The target is a GNAT family acetyltransferase from Streptococcus sobrinus.

Target sequence: MIIRRIREKDLWKVTSLFNDYRQISGQKATSQEAYNFLKERFDKQESLVFVAEKAGKILGFTQVYPIFSSIQMKKAYLLNDLYVIKEARGLGIGSSLVKEVFATAKTQKAAFVLLETAVSNQAAQSVYQSLGMHREDDVYYFSKKF

Starting minibinder sequence: SELADALSSLLERLEEGLRKNKDVSPEEAKKMVKMMEQFIKTVLADDDDDDDPEDVAELFLKFLVNDYGEEKVERLFQ

Here is the predicted structure of the unmutated complex.
């Protein structure tokens, strides 16, 4: 198994996983819409995507969005998506993808890696804590939909 | 190549099904063909891949089922 950056030719394979990932949250879009979203982020270099590959098959991916820390005046990264196909779960693939994000953040001298996960997702929380992440609990996040 | 031949055959079957089945609108048909053409272009852009033609064909059919439903896709490929 290899952890590597997405290539343009991987985009349709990752689109399949992205469709499955979004369906977990009850979200649905056409495959063309999903591909176009991923392609645009890829072409404009607005995301970093890592894939876990074995024998030409993509077993999982993570999508990271660059952000900035104004206080530290540095890059930072939002780990926005993490998905492993059902058949490949429990093999440490998710952890390997997150470790690659951390290695990249260190190389890029980023201030931090940030993510959010559901309160109910204790399995993911345990993985992130085992990798040295700390839960932030002294801030509120406010949102407004448009 | 074997992959290129398999994808060309799949596109021909899609186009034939679209000609025979009038319950797909011209707008939908155009979108399906355009997506397949883009898919083929992307998959064939780099000839050093060991992609199995059956796996790639299955992937495209999965996208059609996701977007249009199993019944409609089955009618197109009968």
């Amino acid at each position: 198994m290899i952890i590597r950056r997405i290539r343009e030719k991987d985009l349709w394979k990752v689109t399949s996983l992205f469709n499955d990932y979004r369906q977990i949250s009850g979200q649905k879009a056409t495959s063309q819409e999903a591909y176009n979203f991923l392609k645009e982020r890829f072409d404009k270099q607005e995301s970093l995507v890592f894939v876990a590959e074995k024998a030409g098959k993509i077993l999982g991916f993570t999508q990271v969005y660059p952000i900035f820390s104004s206080i530290q005046m540095k890059k930072a990264y939002l780990l926005n998506d993490l998905y492993v196909i059902k058949e490949a779960r429990g093999l440490g693939i998710g952890s390997s993808l997150v470790k690659e994000v951390f290695a990249t953040a260190k190389t890029q001298k980023a201030a931090f890696v940030l993510l959010e996960t559901a309160v109910s997702n204790q399995a993911a929380q345990s993985v992130y804590q085992s990798l040295g992440m700390h839960r932030e609990d002294d801030v509120y996040y406010f949102s407004k939909k448009f | 190549s074997e992959l290129a031949d398999a994808l060309s055959s799949l596109l021909e079957r899609l186009e034939e099904g679209l000609r025979k089945n009038k319950d797909v609108s011209p707008e939908e048909a155009k979108k399906m063909v355009k997506m397949m053409e883009q898919f083929i272009k992307t998959v064939l852009a780099d000839d050093d891949d060991d992609d199995d033609p059956e796996d790639v064909a299955e992937l495209f059919l999965k996208f059609l089922v996701n977007d249009y439903g199993e019944e409609k896709v089955e009618r197109l490929f009968q």

Structures and outcomes alike are computed: a model's prediction, not an experiment, settles each comparison.

Trial 1 changes binder Gln38 to Leu and Asp67 to Glu. Gln38 touches target Trp12 and Tyr35 and hydrogen-bonds to Gln32, while Asp67 rests against target Thr30 and Ser31, hydrogen-bonding to the latter. The pair is expected to reduce affinity greatly. Leu38 cannot bond to Gln32, and the longer Glu67 keeps its hydrogen bonds but loses its close fit against Ser31. Either loss could matter.

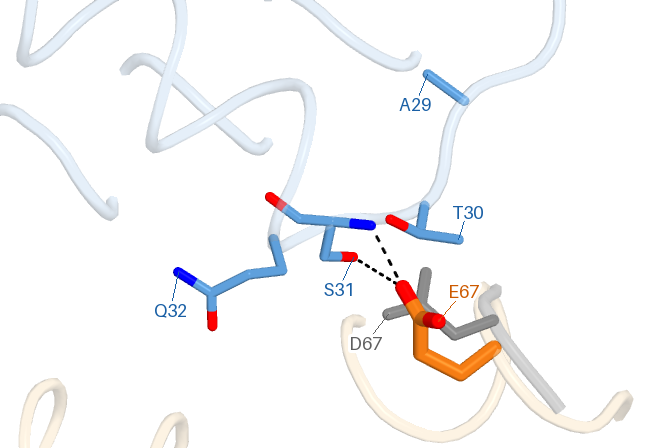
Asp67 to Glu, with the old side chain gray, the new one orange, and target Ala29, Thr30, Ser31 and Gln32 blue. Throughout, dashed lines are the polar contacts of just the one model drawn; some don't hold up in repeat predictions, and the text doesn't count them.

Trial 2 changes Thr42 to Ser and Val43 to Met in the binder's second helix. Thr42 touches target Trp12 and hydrogen-bonds to Tyr35; Val43 has no lasting contact. By the model, this design is more likely to bind, and it becomes the running best. Ser42 only grazes the target, while Met43 reaches target Lys13. Less crowding near Trp12 or the added contact could be responsible.

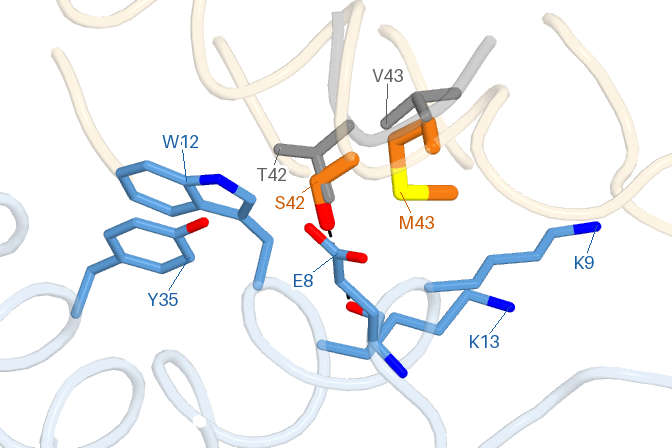
Thr42 to Ser and Val43 to Met, near target Trp12, Lys13 and Tyr35.

Trial 3 changes binder Phe39, which lies against target Trp12, to Ile, and Asp67, the partner of target Thr30 and Ser31, to Val. Modelled binding becomes far less likely. The binder cannot be placed reliably, so contacts offer no explanation, though the replacements remove an aromatic ring and a hydrogen-bonding carboxylate.

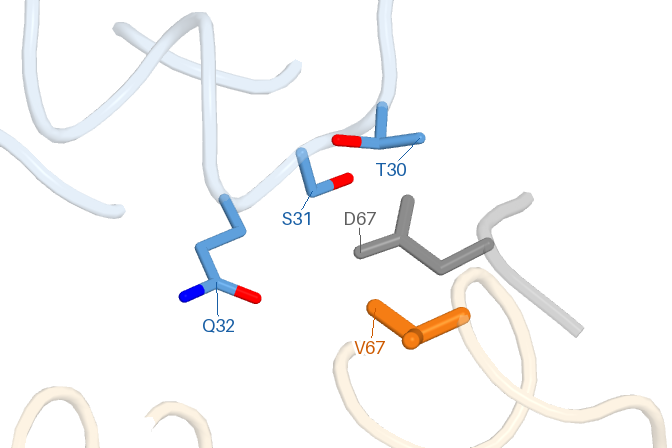
Asp67 to Val, beside target Thr30, Ser31 and Gln32.

Trial 4 changes Leu59 to Gln and Asn66 to Ala in the binder's third helix. Leu59 touches target Lys13, and Asn66 hydrogen-bonds to target Ala29 and Ser31. The replacements are expected to reduce affinity. Both new residues merely brush the target, and binder Lys62 loses its links to target Ser16 and Asp20, suggesting a looser seating of this helix.

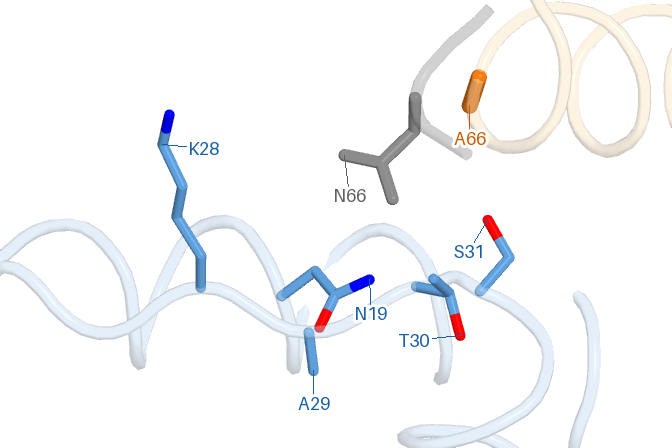
Asn66 to Ala, near target Ala29, Thr30 and Ser31.

Trial 5 changes Glu2, a residue of the binder's first helix with no stable target contact, to Ala. Predicted affinity is about the same, and the running best stands. Alanine makes no contact either, as expected away from the interface.

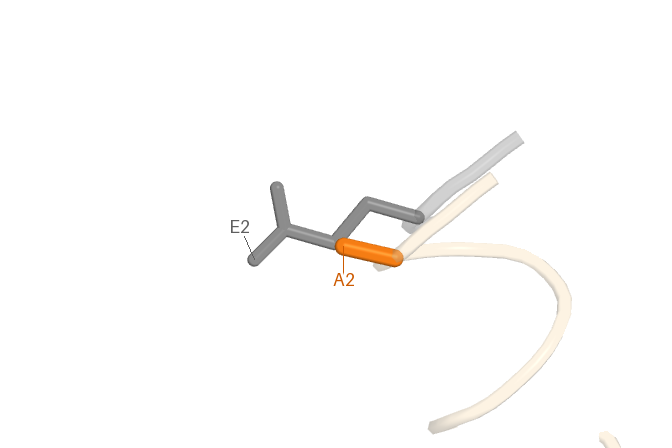
Glu2 to Ala, with no target residue close enough to show.

Trial 6 changes Asp46 to Tyr in a binder loop, where the aspartate forms a salt bridge with target Arg7 and touches Lys9. The model finds binding about as likely as before, so Asp46 stays. Tyr46 keeps the Lys9 contact, and a new salt bridge from binder Asp48 to Lys9 may offset the lost one.

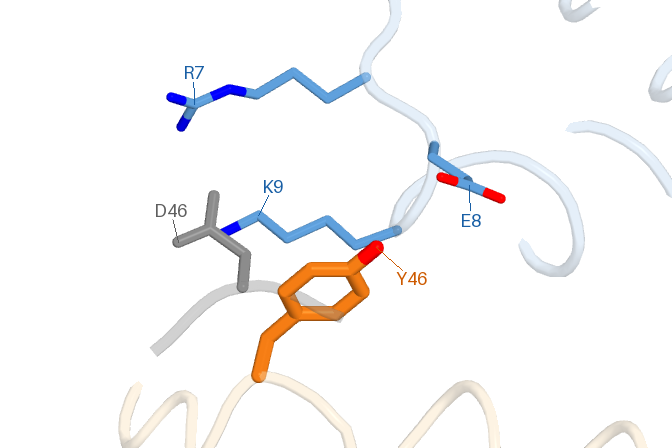
Asp46 to Tyr, beside target Arg7, Glu8 and Lys9.

Trial 7 changes Asn21 to Val and Asp49 to Asn, both in binder loops. Asn21 has no persistent contact, whereas Asp49 forms a salt bridge with target Lys9. Together the replacements are expected to enhance affinity, and both are carried forward. Val21 stays off the target, Asn49 lies against Lys9, and binder Ala45 now meets target Glu8. The aspartate-rich loop may settle better with less charge, but neither replacement is tested alone.

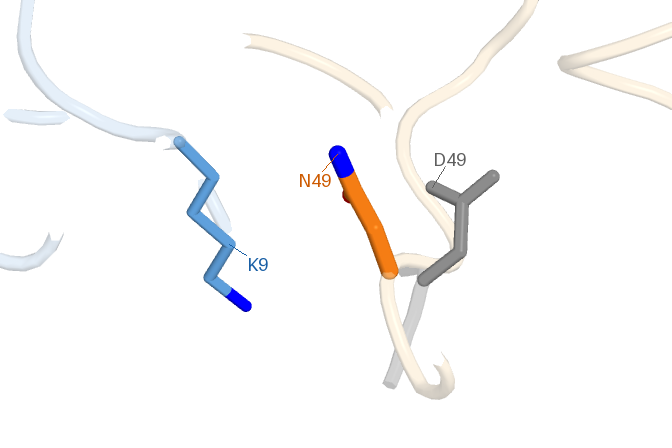
Asp49 to Asn, next to target Lys9.

Trial 8 changes binder Ser42 to Asp and Phe63 to Tyr. Ser42 now hydrogen-bonds to the backbone of target Glu8, and Phe63 nestles among target Trp12, Thr15, Ser16 and Ser31. The result is less likely to bind, by the model. Asp42 hydrogen-bonds to target Trp12 and Tyr35, and Tyr63 to the target backbone, but Asp42 also brings a negative charge close to Glu8. That repulsion may outweigh the new bonds.

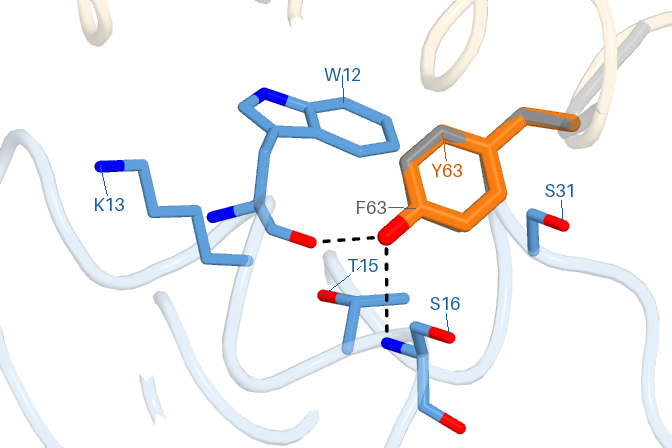
Phe63 to Tyr, among target Trp12, Thr15, Ser16 and Ser31.

Trial 9 changes only binder Phe63, in that same site, to His. This replacement is expected to enhance affinity and joins the running best. His63 preserves the ring's packing and adds hydrogen bonds to target Ser16, Ser31 and the Trp12 backbone. A compact ring with polar nitrogens probably suits this hydroxyl-lined patch better than a plain hydrocarbon ring.

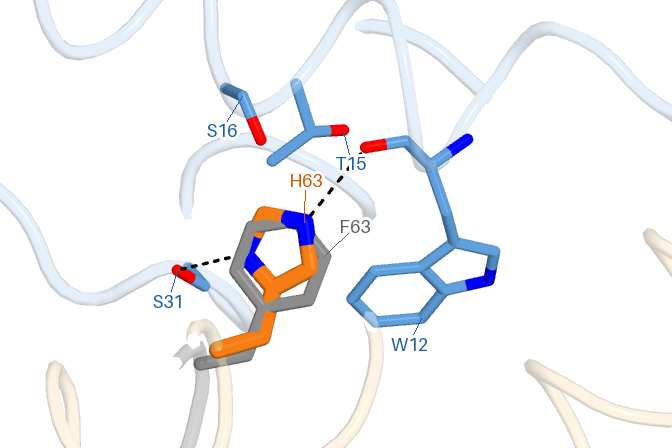
Phe63 to His, among target Trp12, Thr15, Ser16 and Ser31.

Trial 10 returns binder Asn49, which touches target Lys9, to Asp, and His63, with the contacts just described, to Phe. By the model, the design is far less likely to bind. Asp49 has no steady partner, and Phe63 packs without hydrogen bonds. This supports the value of histidine's polarity, although position 49 may share in the drop.

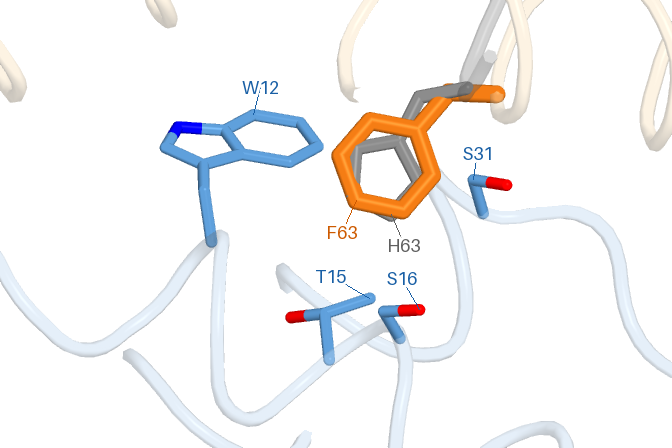
His63 to Phe, among target Trp12, Thr15, Ser16 and Ser31.

Trial 11 changes binder Leu59, now against target Trp12 and Lys13, to Ala. Predicted affinity falls. Alanine reaches neither residue, and binder His63 loses its hydrogen bond to target Ser16. Leucine's bulk probably covers the tryptophan ring and the lysine's hydrocarbon stem while helping to position His63.

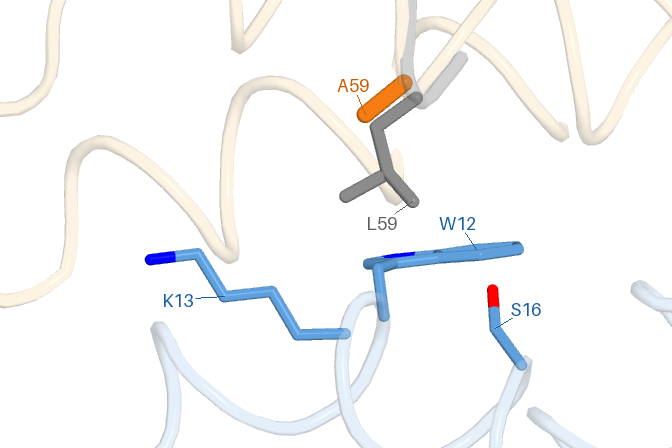
Leu59 to Ala, near target Trp12, Lys13 and Ser16.

Trial 12 changes binder Phe39 to Pro and Asn66 to Asp. Phe39 rests on target Trp12, and Asn66 hydrogen-bonds to target Ser31. A large reduction in affinity is expected. Pro39 still touches Trp12, but proline may distort the second helix, where binder Met35, Gln38 and Ser42 all lose contacts. Asp66 gives up the Ser31 bond and may be repelled by nearby target Asp20.

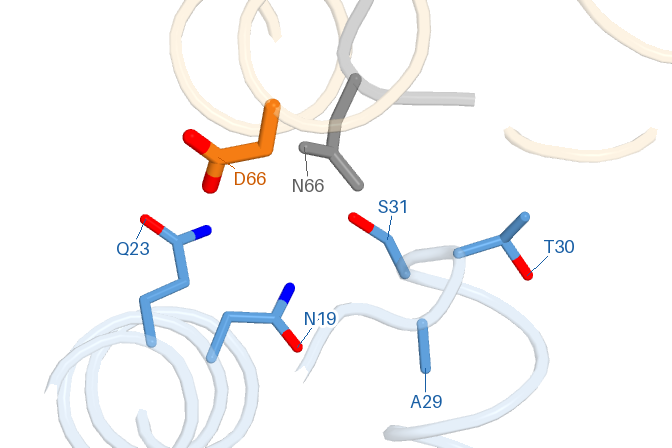
Asn66 to Asp, near target Asn19, Ala29 and Ser31.

Trial 13 changes binder Asn49, which leans on target Lys9, to Gln. The modelled likelihood of binding hardly moves, and Asn49 is retained. Gln49 leaves Lys9, but binder Asp48 and Asp50 engage it instead, so the loop seems able to exchange partners.

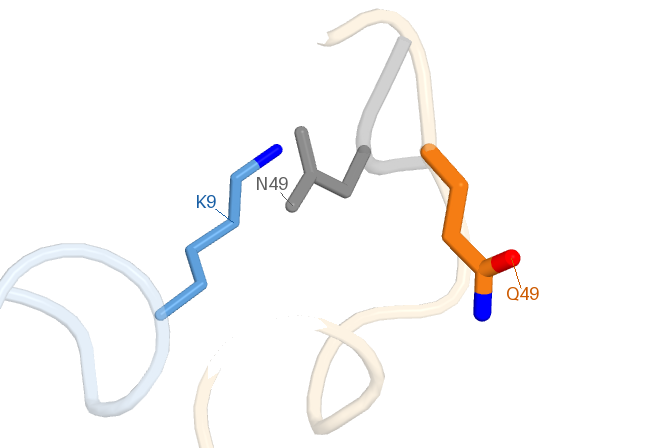
Asn49 to Gln, next to target Lys9.

Trial 14 changes binder Met35 to Glu and Gln38 to Tyr. Met35 covers target Trp12, while Gln38 hydrogen-bonds to target Gln32 and touches Tyr35. The model makes this design much less likely to bind. Tyr38 lies against Trp12, Gln32 and Tyr35 without the hydrogen bond, and Glu35 only skims Gln32. Losing either that bond or methionine's nonpolar contact could be costly.

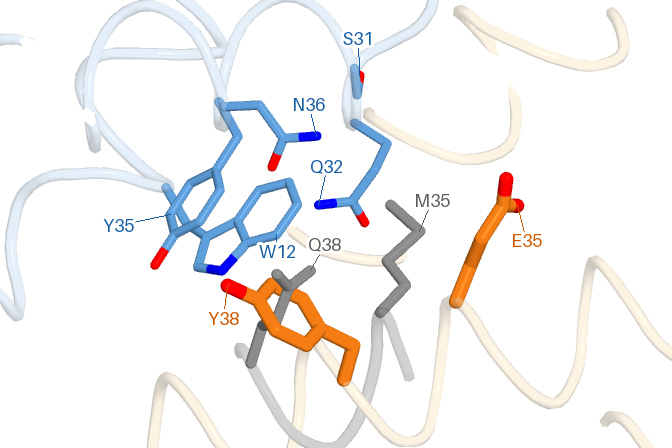
Met35 to Glu and Gln38 to Tyr, near target Trp12, Gln32 and Tyr35.

Trial 15 changes binder Gln38, the partner of target Gln32 and Tyr35, to Arg, and Asp51, salt-bridged to target Lys13, to Leu. These replacements are expected to reduce affinity sharply. Arg38 abandons its old partners to hydrogen-bond with target Asn36, and Leu51 scarcely reaches Lys13. The redirected side chain and the missing charge pair are both plausible causes.

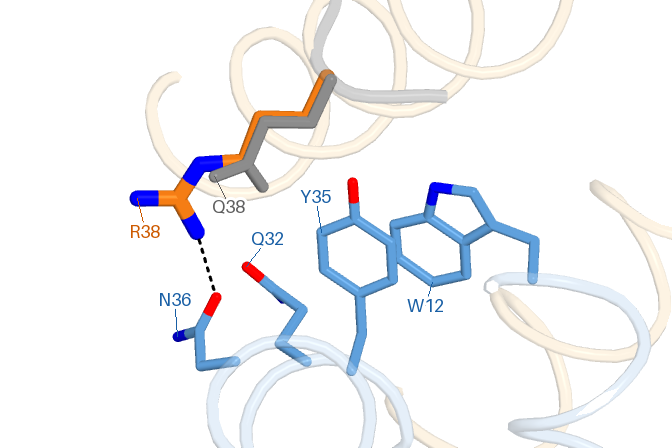
Gln38 to Arg, near target Gln32, Tyr35 and Asn36.

Trial 16 returns binder Met43, by now only grazing target Lys9 and Lys13, to Val. Expected affinity is essentially unchanged, and Met43 remains. Valine is similarly peripheral, which hints that Ser42 mattered more in trial 2, although the surrounding design has since changed.

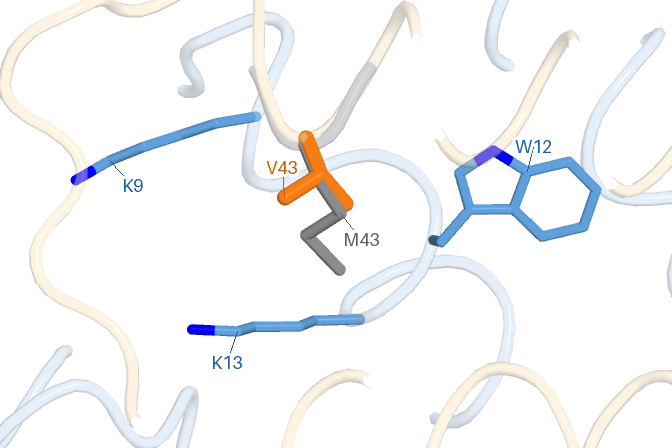
Met43 to Val, near target Lys9, Trp12 and Lys13.

Trial 17 changes binder Gln38 to Arg and Leu59 to Phe. Gln38 meets target Gln32 and Tyr35, and Leu59 meets target Trp12 and Lys13. Binding is far less likely, by the model. Phe59 keeps leucine's partners, while Arg38 touches Tyr35 but again bonds to target Asn36 in place of Gln32. The recurrence casts suspicion on arginine, though it is never tested alone.

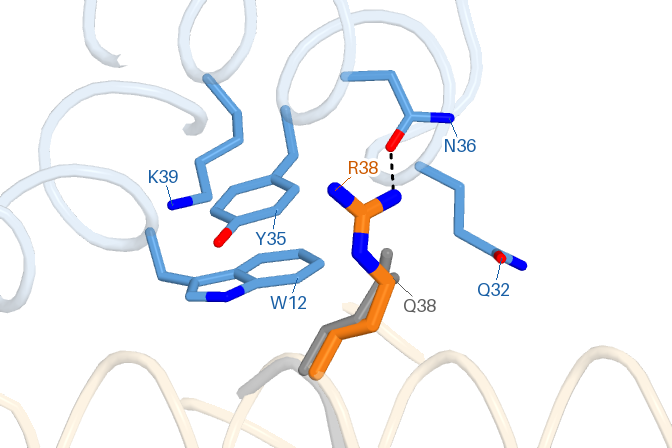
Gln38 to Arg, near target Gln32, Tyr35, Asn36 and Lys39.

Trial 18 changes binder Asp48, a loop residue salt-bridged to target Arg7, to Lys. Predicted affinity stays about level, and the running best is kept. Lys48 loses the bridge and only brushes target Lys9. The charge pair appears dispensable, perhaps because binder Asp46 also pairs with Arg7.

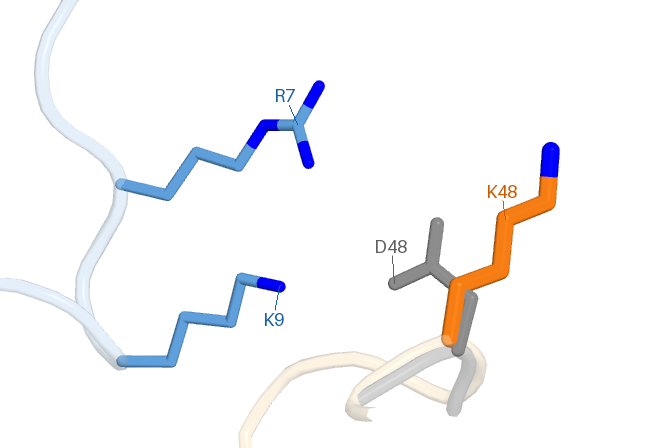
Asp48 to Lys, beside target Arg7 and Lys9.

Trial 19 changes binder Ala45 to Ile and Asp67 to Glu. Ala45 touches target Glu8; Asp67 fits against target Thr30 and Ser31 and hydrogen-bonds to the backbone of Ser31 and Gln32. The expected loss of affinity is large. Ile45 adds contact with target Lys9, but binder Asp46 and Asn49 lose interactions, and Glu67 keeps the backbone bonds without the packing. As in trial 1, glutamate may be too long, though isoleucine could also displace the loop.

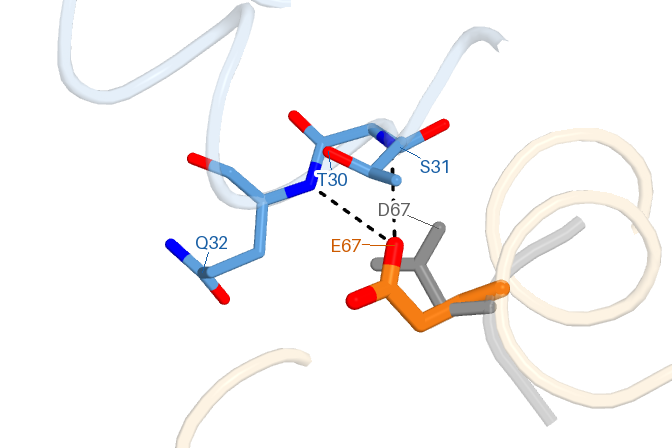
Asp67 to Glu, beside target Thr30, Ser31 and Gln32.

The overall best is the design from trial 9, carrying Asn21 to Val, Thr42 to Ser, Val43 to Met, Asp49 to Asn and Phe63 to His. By the model, it is far more likely to bind than the starting design, and its interface is predicted with confidence.

Final minibinder sequence: SELADALSSLLERLEEGLRKVKDVSPEEAKKMVKMMEQFIKSMLADDDNDDDPEDVAELFLKHLVNDYGEEKVERLFQ

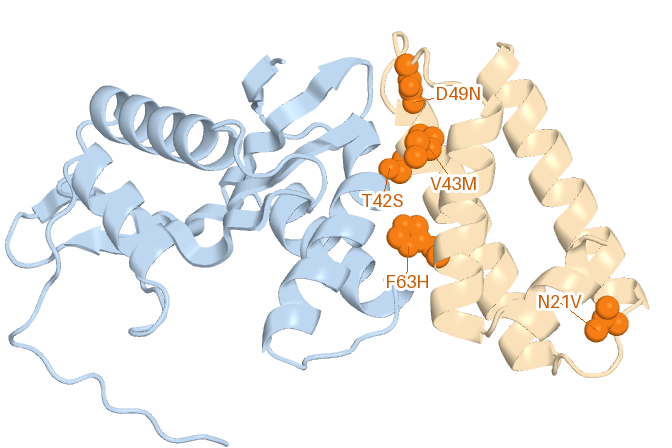
The final complex, with the target pale blue, the binder pale orange and the side chains that differ from the start as orange spheres.

The predictions favor a binder that surrounds target Trp12 with sizeable nonpolar side chains, here Met35, Phe39 and Leu59, and sets a small polar ring, His63, between target Ser16 and Ser31. Single replacements support Leu59 and His63. Paired replacements suggest, less firmly, keeping binder Gln38 for target Gln32, Asn66 and the short Asp67 around target Ser31, a small neutral Ser42 near target Glu8, and an uncharged amide at position 49. Binder positions 2, 43, 46 and 48 tolerate the single replacements tried.

The predictions argue against trimming binder Leu59 to alanine. With the doubt that paired replacements leave, they also disfavor acids at binder positions 35, 42 and 66; leucine, tyrosine or arginine at 38; isoleucine or proline at 39; and glutamate or valine at 67.